# Side-chain chemistry at the interface of a minibinder with PCu(A)C

A surface that mixes oily and polar groups poses a chemical problem: a binder must cover the former without stranding the latter away from water. The target here, the copper chaperone PCu(A)C from Sphingomonadaceae, presents such a mixture, with methionines, aromatic rings and arginines spread over strands and loops.

The target sequence is: MGVAAMALASCSPPKELSVDGAWVRLGAVTGRPAAAYFTVHGGPTPATLISATTDVAIRSEMHETMDKGGMSTMTPLAKVEIPANTDVAFAPGGRHVMLFDMNSGIKPADRVTLTFAFADGTRIINNATVVAAGTPVGK

The starting design, a helical minibinder of 66 residues, is: MSIEEKIEAQAEFYRKVIEKAMKAGKSPKEIKKLINKLLYEGLFIFDEKGKGKEFAKAFEKAVKKL

The predicted pose of the binder on its target:
């Protein structure tokens, strides 16, 4: 029965600001940016994600893809608000981090380190699995 | 809208964005950066659907009209 488990879901450690599910899709063509995806899990207080960076790319930018009138646009995000106790996804078709000029030695199945910086000075470090360019996105 | 129709519409949308920036007096360097940004954006979007090459062709054709 799931009812007691929901009451006892709080028996898991208190939800703290964290990041998981990180992966990087390589650029489709040489010179195209790679994309990083992940989920930020909000802690007991609101947070603001300022950047996601990696030492294997020259530059990174956060963006969001939005569909409007059948057209897609990507808007840069200087920051992303993380409400308390809320998951904020960076997923294909939505928010993502573009990684520019990624080291050409990085291959599928490699792991790279992402550093997530928050407005209060918190830094979270996570390993991301690299996948090949053109890896299918879910529906 | 078919994927082919979406590709053409997206390329034309980008052409209009570039044209608007040109009419607003943006410098040639700024326009070149915008063109590259939109190409990368469209490639990203349509690579997810396996149609990046088709988008690139449509984009090139649309940009030549400027």
């Amino acid at each position: 029965m799931g009812v007691a488990a929901m009451a006892l879901a709080s028996c898991s450690p208190p939800k703290e600001l964290s990041v998981d599910g990180a992966w990087v899709r390589l650029g489709a063509v040489t010179g195209r940016p790679a994309a990083a995806y992940f989920t930020v899990h909000g802690g007991p207080t609101p947070a603001t994600l300022i950047s996601a960076t990696t030492d294997v790319a020259i530059r990174s930018e956060m963006h969001e893809t939005m569909d409007k009138g059948g057209m897609s646009t990507m808007t840069p995000l200087a920051k992303v608000e993380i409400p308390a106790n809320t998951d904020v996804a960076f997923a294909p078709g939505g928010r993502h981090v573009m990684l520019f000029d990624m080291n050409s030695g990085i291959k599928p199945a490699d792991r790279v380190t992402l550093t997530f910086a928050f407005a209060d000075g918190t830094r979270i470090i996570n390993n991301a699995t690299v996948v090949a360019a053109g890896t299918p996105v879910g529906k | 809208m078919s994927i082919e129709e979406k590709i053409e519409a997206q390329a034309e949308f980008y052409r209009k964005v570039i044209e608007k920036a040109m009419k607003a007096g943006k410098s040639p360097k700024e326009i070149k950066k915008l063109i590259n940004k939109l190409l990368y954006e469209g490639l990203f979007i349509f690579d997810e659907k396996g149609k990046g090459k088709e988008f690139a062709k449509a984009f090139e054709k649309a940009v030549k009209k400027l």

All structures here are computed rather than measured, so every effect on binding is a prediction. Each trial edits the current lead, initially the starting design, and is judged against it. Edits always refer to the binder, and target residues are marked as such.

## The faces of helices 1 and 2

Trial 1, F44Y, adds a hydroxyl to a ring on helix 2. The starting design has no reliable placement on the target, so none of its residues has assignable contacts. The F44Y variant is predicted to bind about as well and is not kept. Its placement remains equally uncertain.

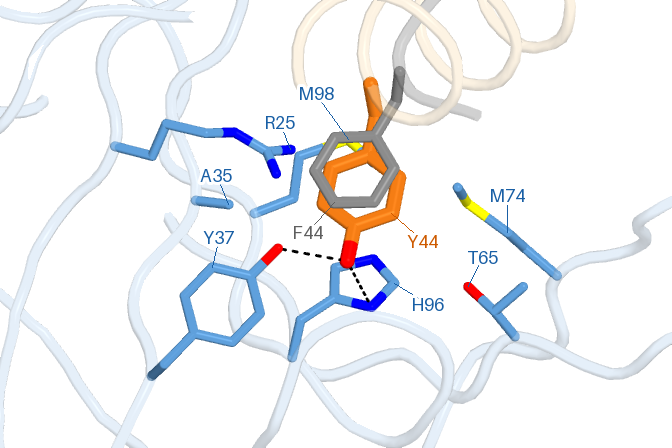
F44Y near target Y37, M74, H96 and M98, with the old side chain gray, the new one orange and target residues blue. The close-ups each come from a single predicted structure, whose polar contacts are dashed; the description keeps to bonds found in a majority of the models.

Trial 2, I45S, replaces a branched hydrocarbon on helix 2 with a small alcohol. The modelled interface is plausibly as stable as before, and I45 stays. No definite binding mode emerges, so there may be little packing to lose.

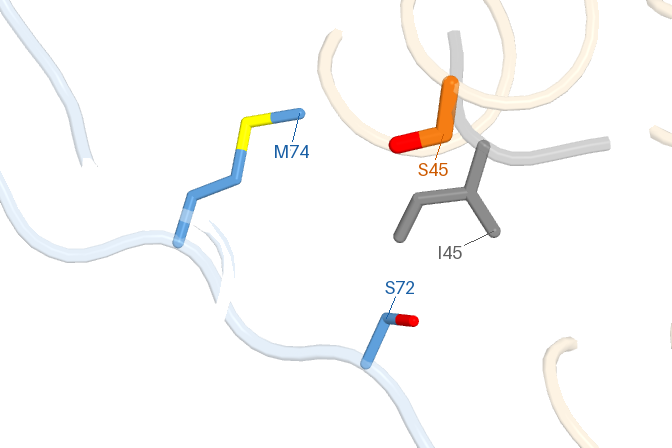
I45S beside target S72 and M74.

Trial 3 combines E41Q, L43F and E48R on helix 2, neutralizing one acid, enlarging a leucine and reversing a charge. Together they likely make the binder looser than the current lead and are dropped. With neither design securely placed, contacts cannot explain the decline.

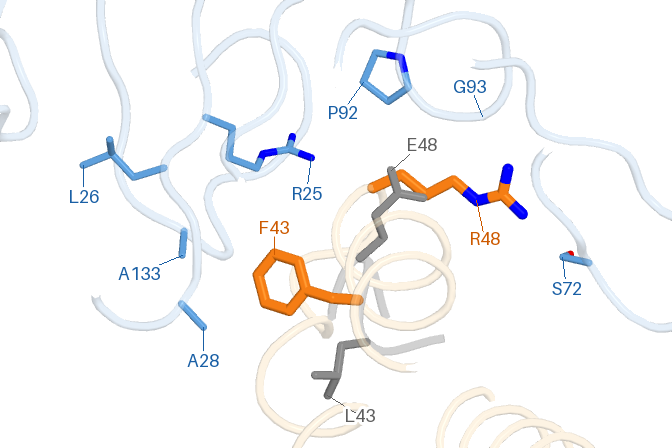
E48R and L43F with target R25, A28, P92 and G93.

Trial 4 redistributes polarity along helix 2 through Y40E, E41L and I45T. The combination weakens predicted affinity and is discarded. The binder still has no settled position, and no single edit can be blamed.

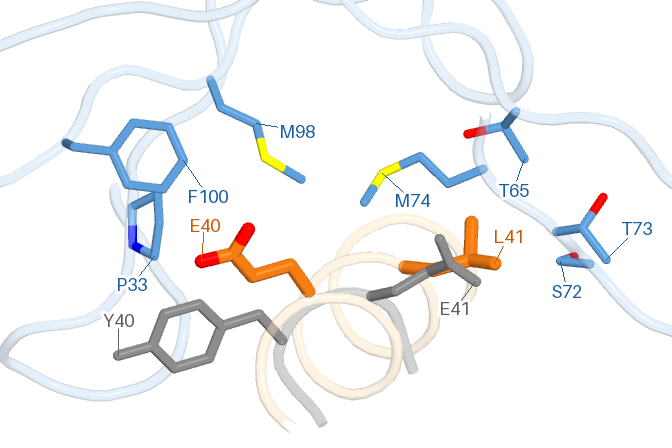
E41L and Y40E with target P33, M74, M98 and F100.

Trial 5, Y14T, exchanges a ring on helix 1 for a short polar side chain. Its computed effect on binding is essentially null, and Y14 remains. T14 makes no persistent contact with the target, consistent with a peripheral position.

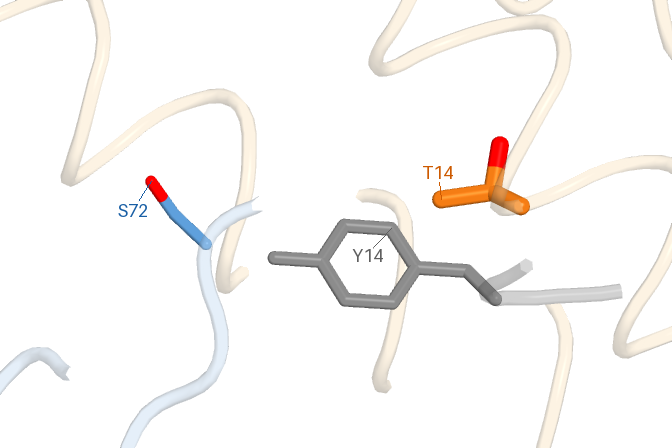
Y14T with target S72.

Trial 6, F44V, replaces the phenylalanine on helix 2, still without assignable partners, with a compact aliphatic group. With this edit, engagement with the target will likely be enhanced, and the variant becomes the current lead. The binder now adopts a defined position, with V44 nestled against target strand residues M74, H96 and M98. Since neither phenylalanine nor tyrosine gives such a fit, a ring is plausibly too bulky to let the helix lie close.

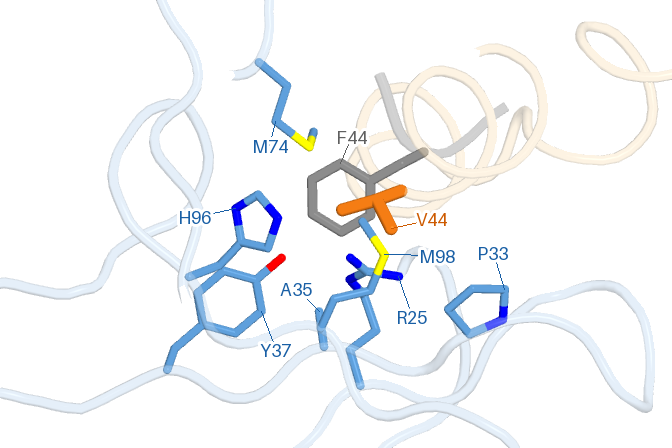
F44V with target Y37, M74, H96 and M98.

## The target's loops and adjoining strands

Trial 7 makes the edit D47Y on helix 2, where the aspartate rests against target A28 and hydrogen-bonds to its backbone. The variant is predicted to bind far worse and is rejected. The defined placement disappears, probably because a large ring cannot occupy the space that a short polar group takes beside the loop backbone.

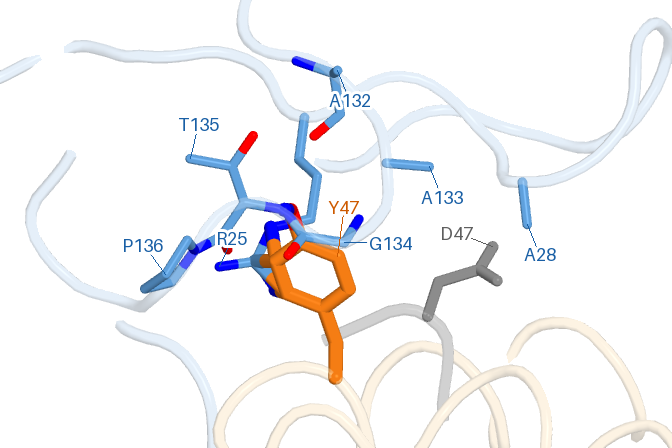
D47Y with target R25, A28, A133 and G134.

Trial 8 combines Y40V, E48F and K53I. Y40 lies against target R32, P33 and F100, while K53, on helix 3, grazes target A28 and V29. E48 contacts target R25, Y37 and P92, and hydrogen-bonds to that tyrosine and to the backbone of target G93. The modelled interface is plausibly far less stable, and the edits are dropped. No reliable arrangement remains. Phenylalanine cannot reproduce the glutamate's hydrogen bonds, a likely cost, although the other edits may contribute.

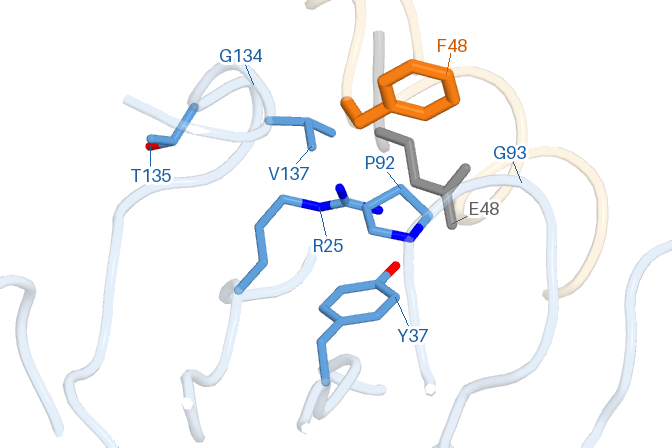
E48F with target R25, Y37, P92 and G93.

Trial 9 joins A9I and Q10L on helix 1 with K53E. A9 touches target M71, Q10 meets target S72 and hydrogen-bonds to its backbone, and K53 only brushes target A28 and V29. These edits likely make a much looser binder and are not retained. Its position becomes indeterminate. Crowding at position 9, a lost hydrogen bond or the charge reversal could each be responsible.

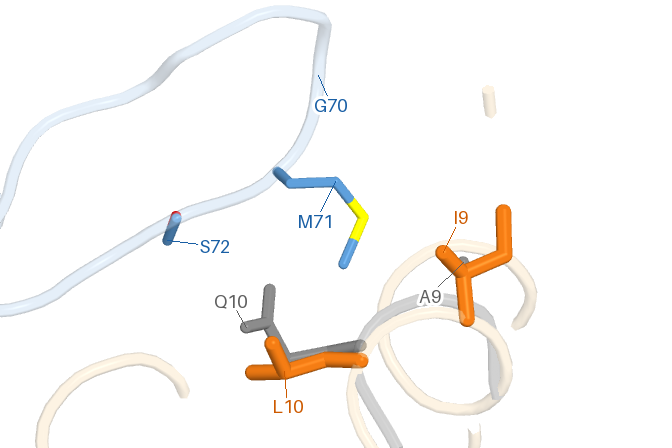
Q10L and A9I with target G70, M71 and S72.

Trial 10 introduces E41Y, I45Y and D47N. E41 leans on target M74, I45 covers target T65, S72 and M74, and D47 bonds to the backbone of target A28. The set greatly weakens predicted affinity and is discarded. The binder has no clear seat, perhaps because the added rings hold helix 2 away from the strands, though this trial cannot separate them from D47N.

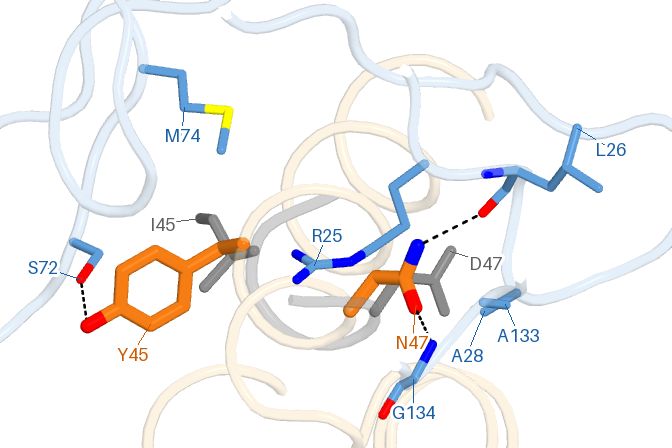
D47N and I45Y with target A28, S72, M74 and G134.

## The target loop from A28 to P33

Trial 11 edits helix 2 with N36E, L39F and Y40D. N36 has no lasting target contact, L39 just reaches target R32, and Y40 rests on target R32, P33 and F100. The computed effect on binding is strongly favorable, and all three edits pass into the current lead. D40 forms a salt bridge with target R32 while staying against target P33. F39 packs against the same arginine, and E36 touches it lightly. Pairing the arginine's charge while shielding its side chain plausibly explains the gain, but no edit is tested alone.

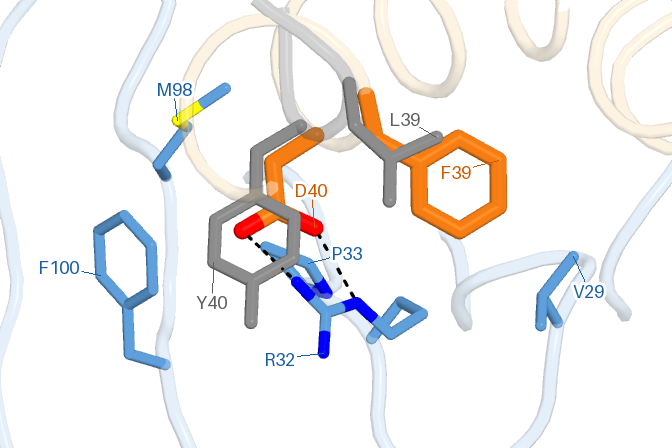
Y40D and L39F with target V29, R32, P33 and F100.

Trial 12, G52E, adds a side chain on helix 3 where glycine makes only glancing contact with target A28. Engagement with the target will likely be severely impaired, so G52 stays. E52 does lie against target A28, and the contacts alone do not explain the loss. One possibility is that the carboxylate sheds water without gaining a polar partner.

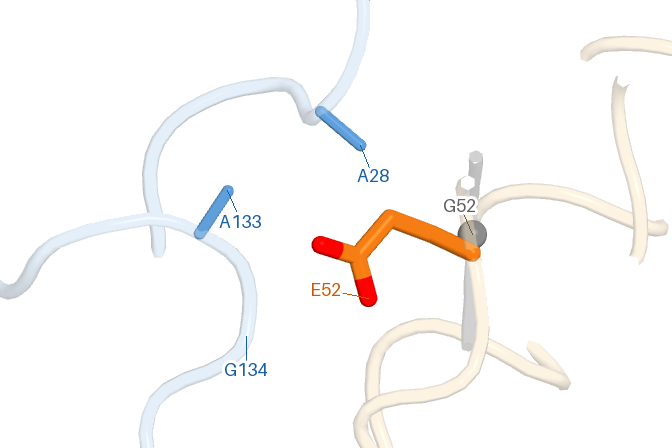
G52E with target A28, A133 and G134.

## Contacts across the helical face

Trial 13 combines Q10F, F39D and E48F. Q10 bonds to the backbone of target S72, and F39 lies on target R32. E48 sits against target Y37 and P92, bonding to the tyrosine and the backbone of target G93. The variant is expected to bind far worse and is rejected. It has no dependable placement, plausibly because the new rings cannot replace those hydrogen bonds and position 39 loses its nonpolar surface.

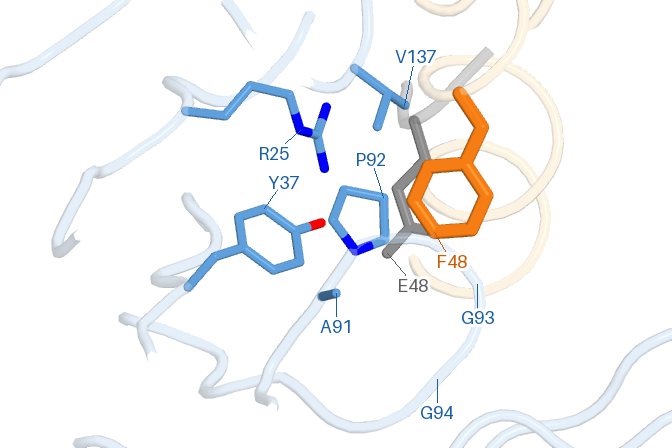
E48F with target Y37, P92, G93 and V137.

Trial 14 makes the edits E41K, I45P and E48D. E41 and I45 share target M74, I45 also meets target T65 and S72, and E48 bonds to target Y37 and G93. The modelled interface is plausibly much less stable, and the current lead stands. No contacts can be assigned with confidence. Proline may distort helix 2, and aspartate may be too short to reach the glutamate's partners.

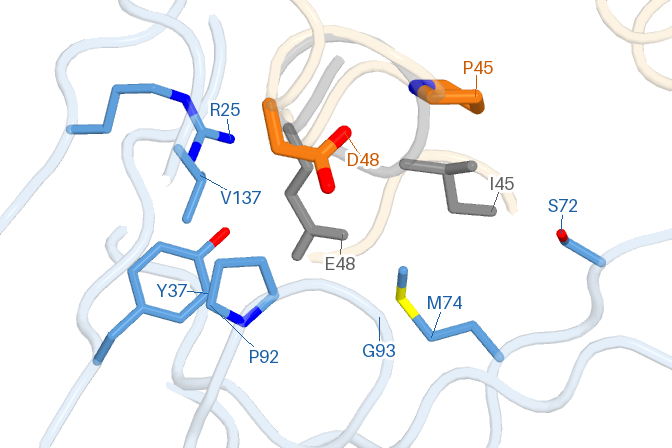
E48D and I45P, with the variant laid onto the earlier design's pose, near target Y37, S72, M74 and G93.

Trial 15 introduces F13D, F39T and E41T. F13, on helix 1, covers target M71 and T73, while F39 contacts target R32 and E41 contacts target M74. The edits likely make a far looser binder and are dropped. D13 keeps only target M71, T39 scarcely reaches target R32, and T41 meets target T73 and M74. Elsewhere, Q10 and Y14 replace A9 against target M71, Y14 bonds to the backbone of target S72, and I45 leaves target M74. These rearrangements apparently fail to repay the lost aromatic packing.

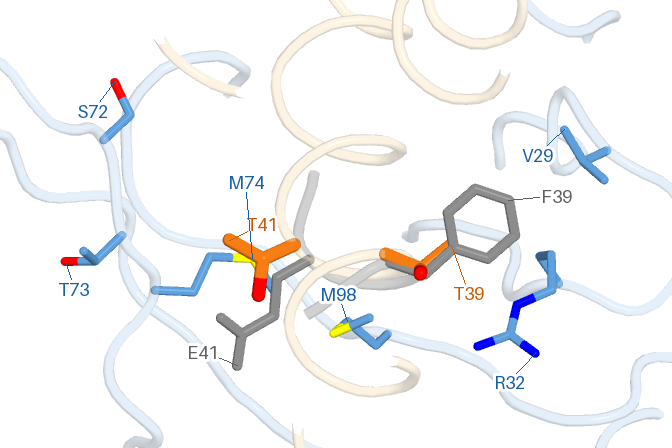
E41T and F39T with target R32, T73 and M74.

Trial 16 combines F39L, D40N and D47N. F39 flanks target R32, D40 pairs with that arginine's charge, and D47 bonds to the backbone of target A28. The set leaves predicted affinity about as it is and is not adopted. L39 still contacts target R32, which now takes a hydrogen bond from N40 and a salt bridge from E36. N40 remains against target P33. N47 bonds to the backbones of target L26 and G134 and rests on target A28 and A133. The new interactions seem to compensate for the old, which also suggests that the tyrosines were the larger problem in trial 10.

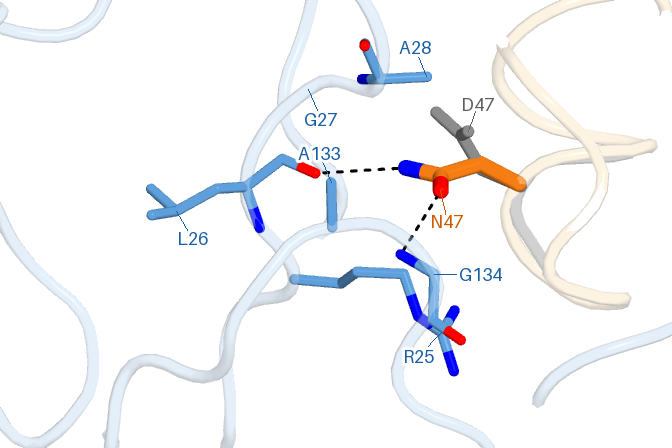
D47N with target L26, A28, A133 and G134.

Trial 17 applies E41H, V44P and E48D. E41 touches target M74, V44 sits among target M74, H96 and M98, and E48 bonds to target Y37 and G93. The computed effect is strongly unfavorable, and the edits are discarded. The binding mode is no longer defined. Proline lacks the backbone NH that a helix uses and may deform this central turn, although its effect is confounded with the other edits.

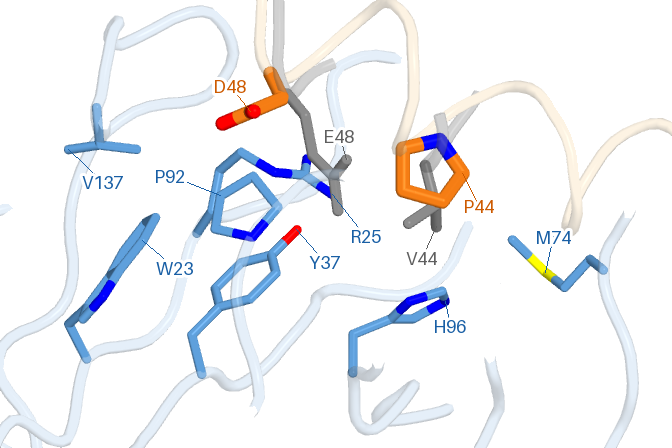
E48D and V44P with target Y37, M74, P92 and H96.

Trial 18 combines E36S, E48D and G50A. E36 skims target R32, the loop residue G50 skims target G134, and E48 engages target Y37, P92 and G93. With these edits, engagement will likely be greatly impaired, so none is kept. S36 stays marginal and A50 has no consistent contact. D48 loses the glutamate's partners and only brushes target A28, A133 and G134. D47 gives up packing against target A28 and gains a backbone-to-backbone hydrogen bond with target G134, while I45 leaves target T65. The shorter acid plausibly lets the binder slip, though losing a flexible glycine may also matter.

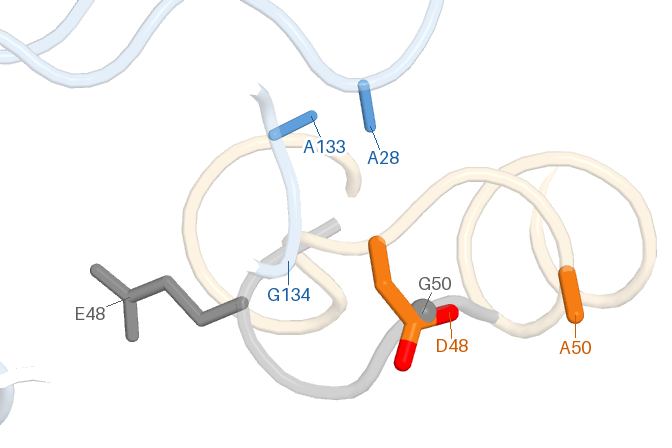
E48D and G50A, with the old binder laid onto the new pose, near target A28, A133 and G134.

## The assembled interface

The best design overall comes from trial 11 and carries N36E, L39F, Y40D and F44V. It is predicted to bind far better than the starting design, through a confidently modelled interface.

Its sequence is: MSIEEKIEAQAEFYRKVIEKAMKAGKSPKEIKKLIEKLFDEGLVIFDEKGKGKEFAKAFEKAVKKL

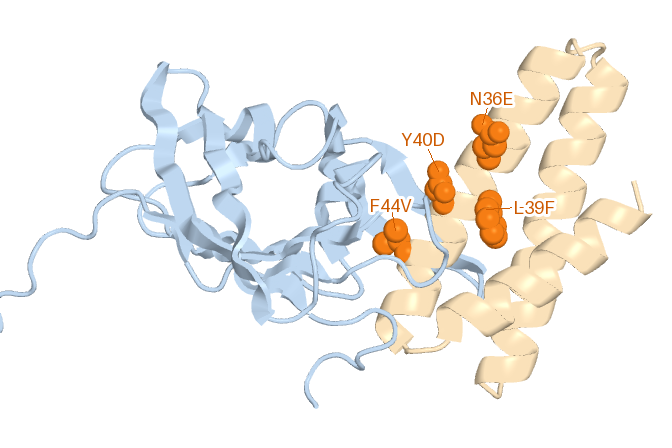
The whole final complex, with the target pale blue, the binder pale orange and side chains that differ from the start as orange spheres.

The predictions favor an interface carried mainly by helix 2. At its center, position 44 suits a compact hydrophobic side chain against target M74, H96 and M98, the only gain traced to a single edit. E41 and I45 extend the packing over target M74, and L43 meets target V29 and R32. That arginine is best served by a nonpolar neighbor at position 39, phenylalanine or leucine, together with a short polar residue at 40 and an acid at 40 or 36.

Farther along the helix, the models favor aspartate or asparagine at 47 for bonding to the target's loop backbone, and glutamate at 48 for reaching target Y37 and G93. Every variant lacking E48 is predicted to bind worse, although each carries other edits. On helix 1, a small A9, a hydrogen-bonding Q10 and an aromatic F13 appear to suit target M71 to T73, again on evidence from combined edits.

The predictions argue most directly against aromatic rings at 44 or 47 and glutamate in place of G52. Less directly, they disfavor proline within helix 2, paired tyrosines at 41 and 45, and small polar replacements for the rings at 13 and 39.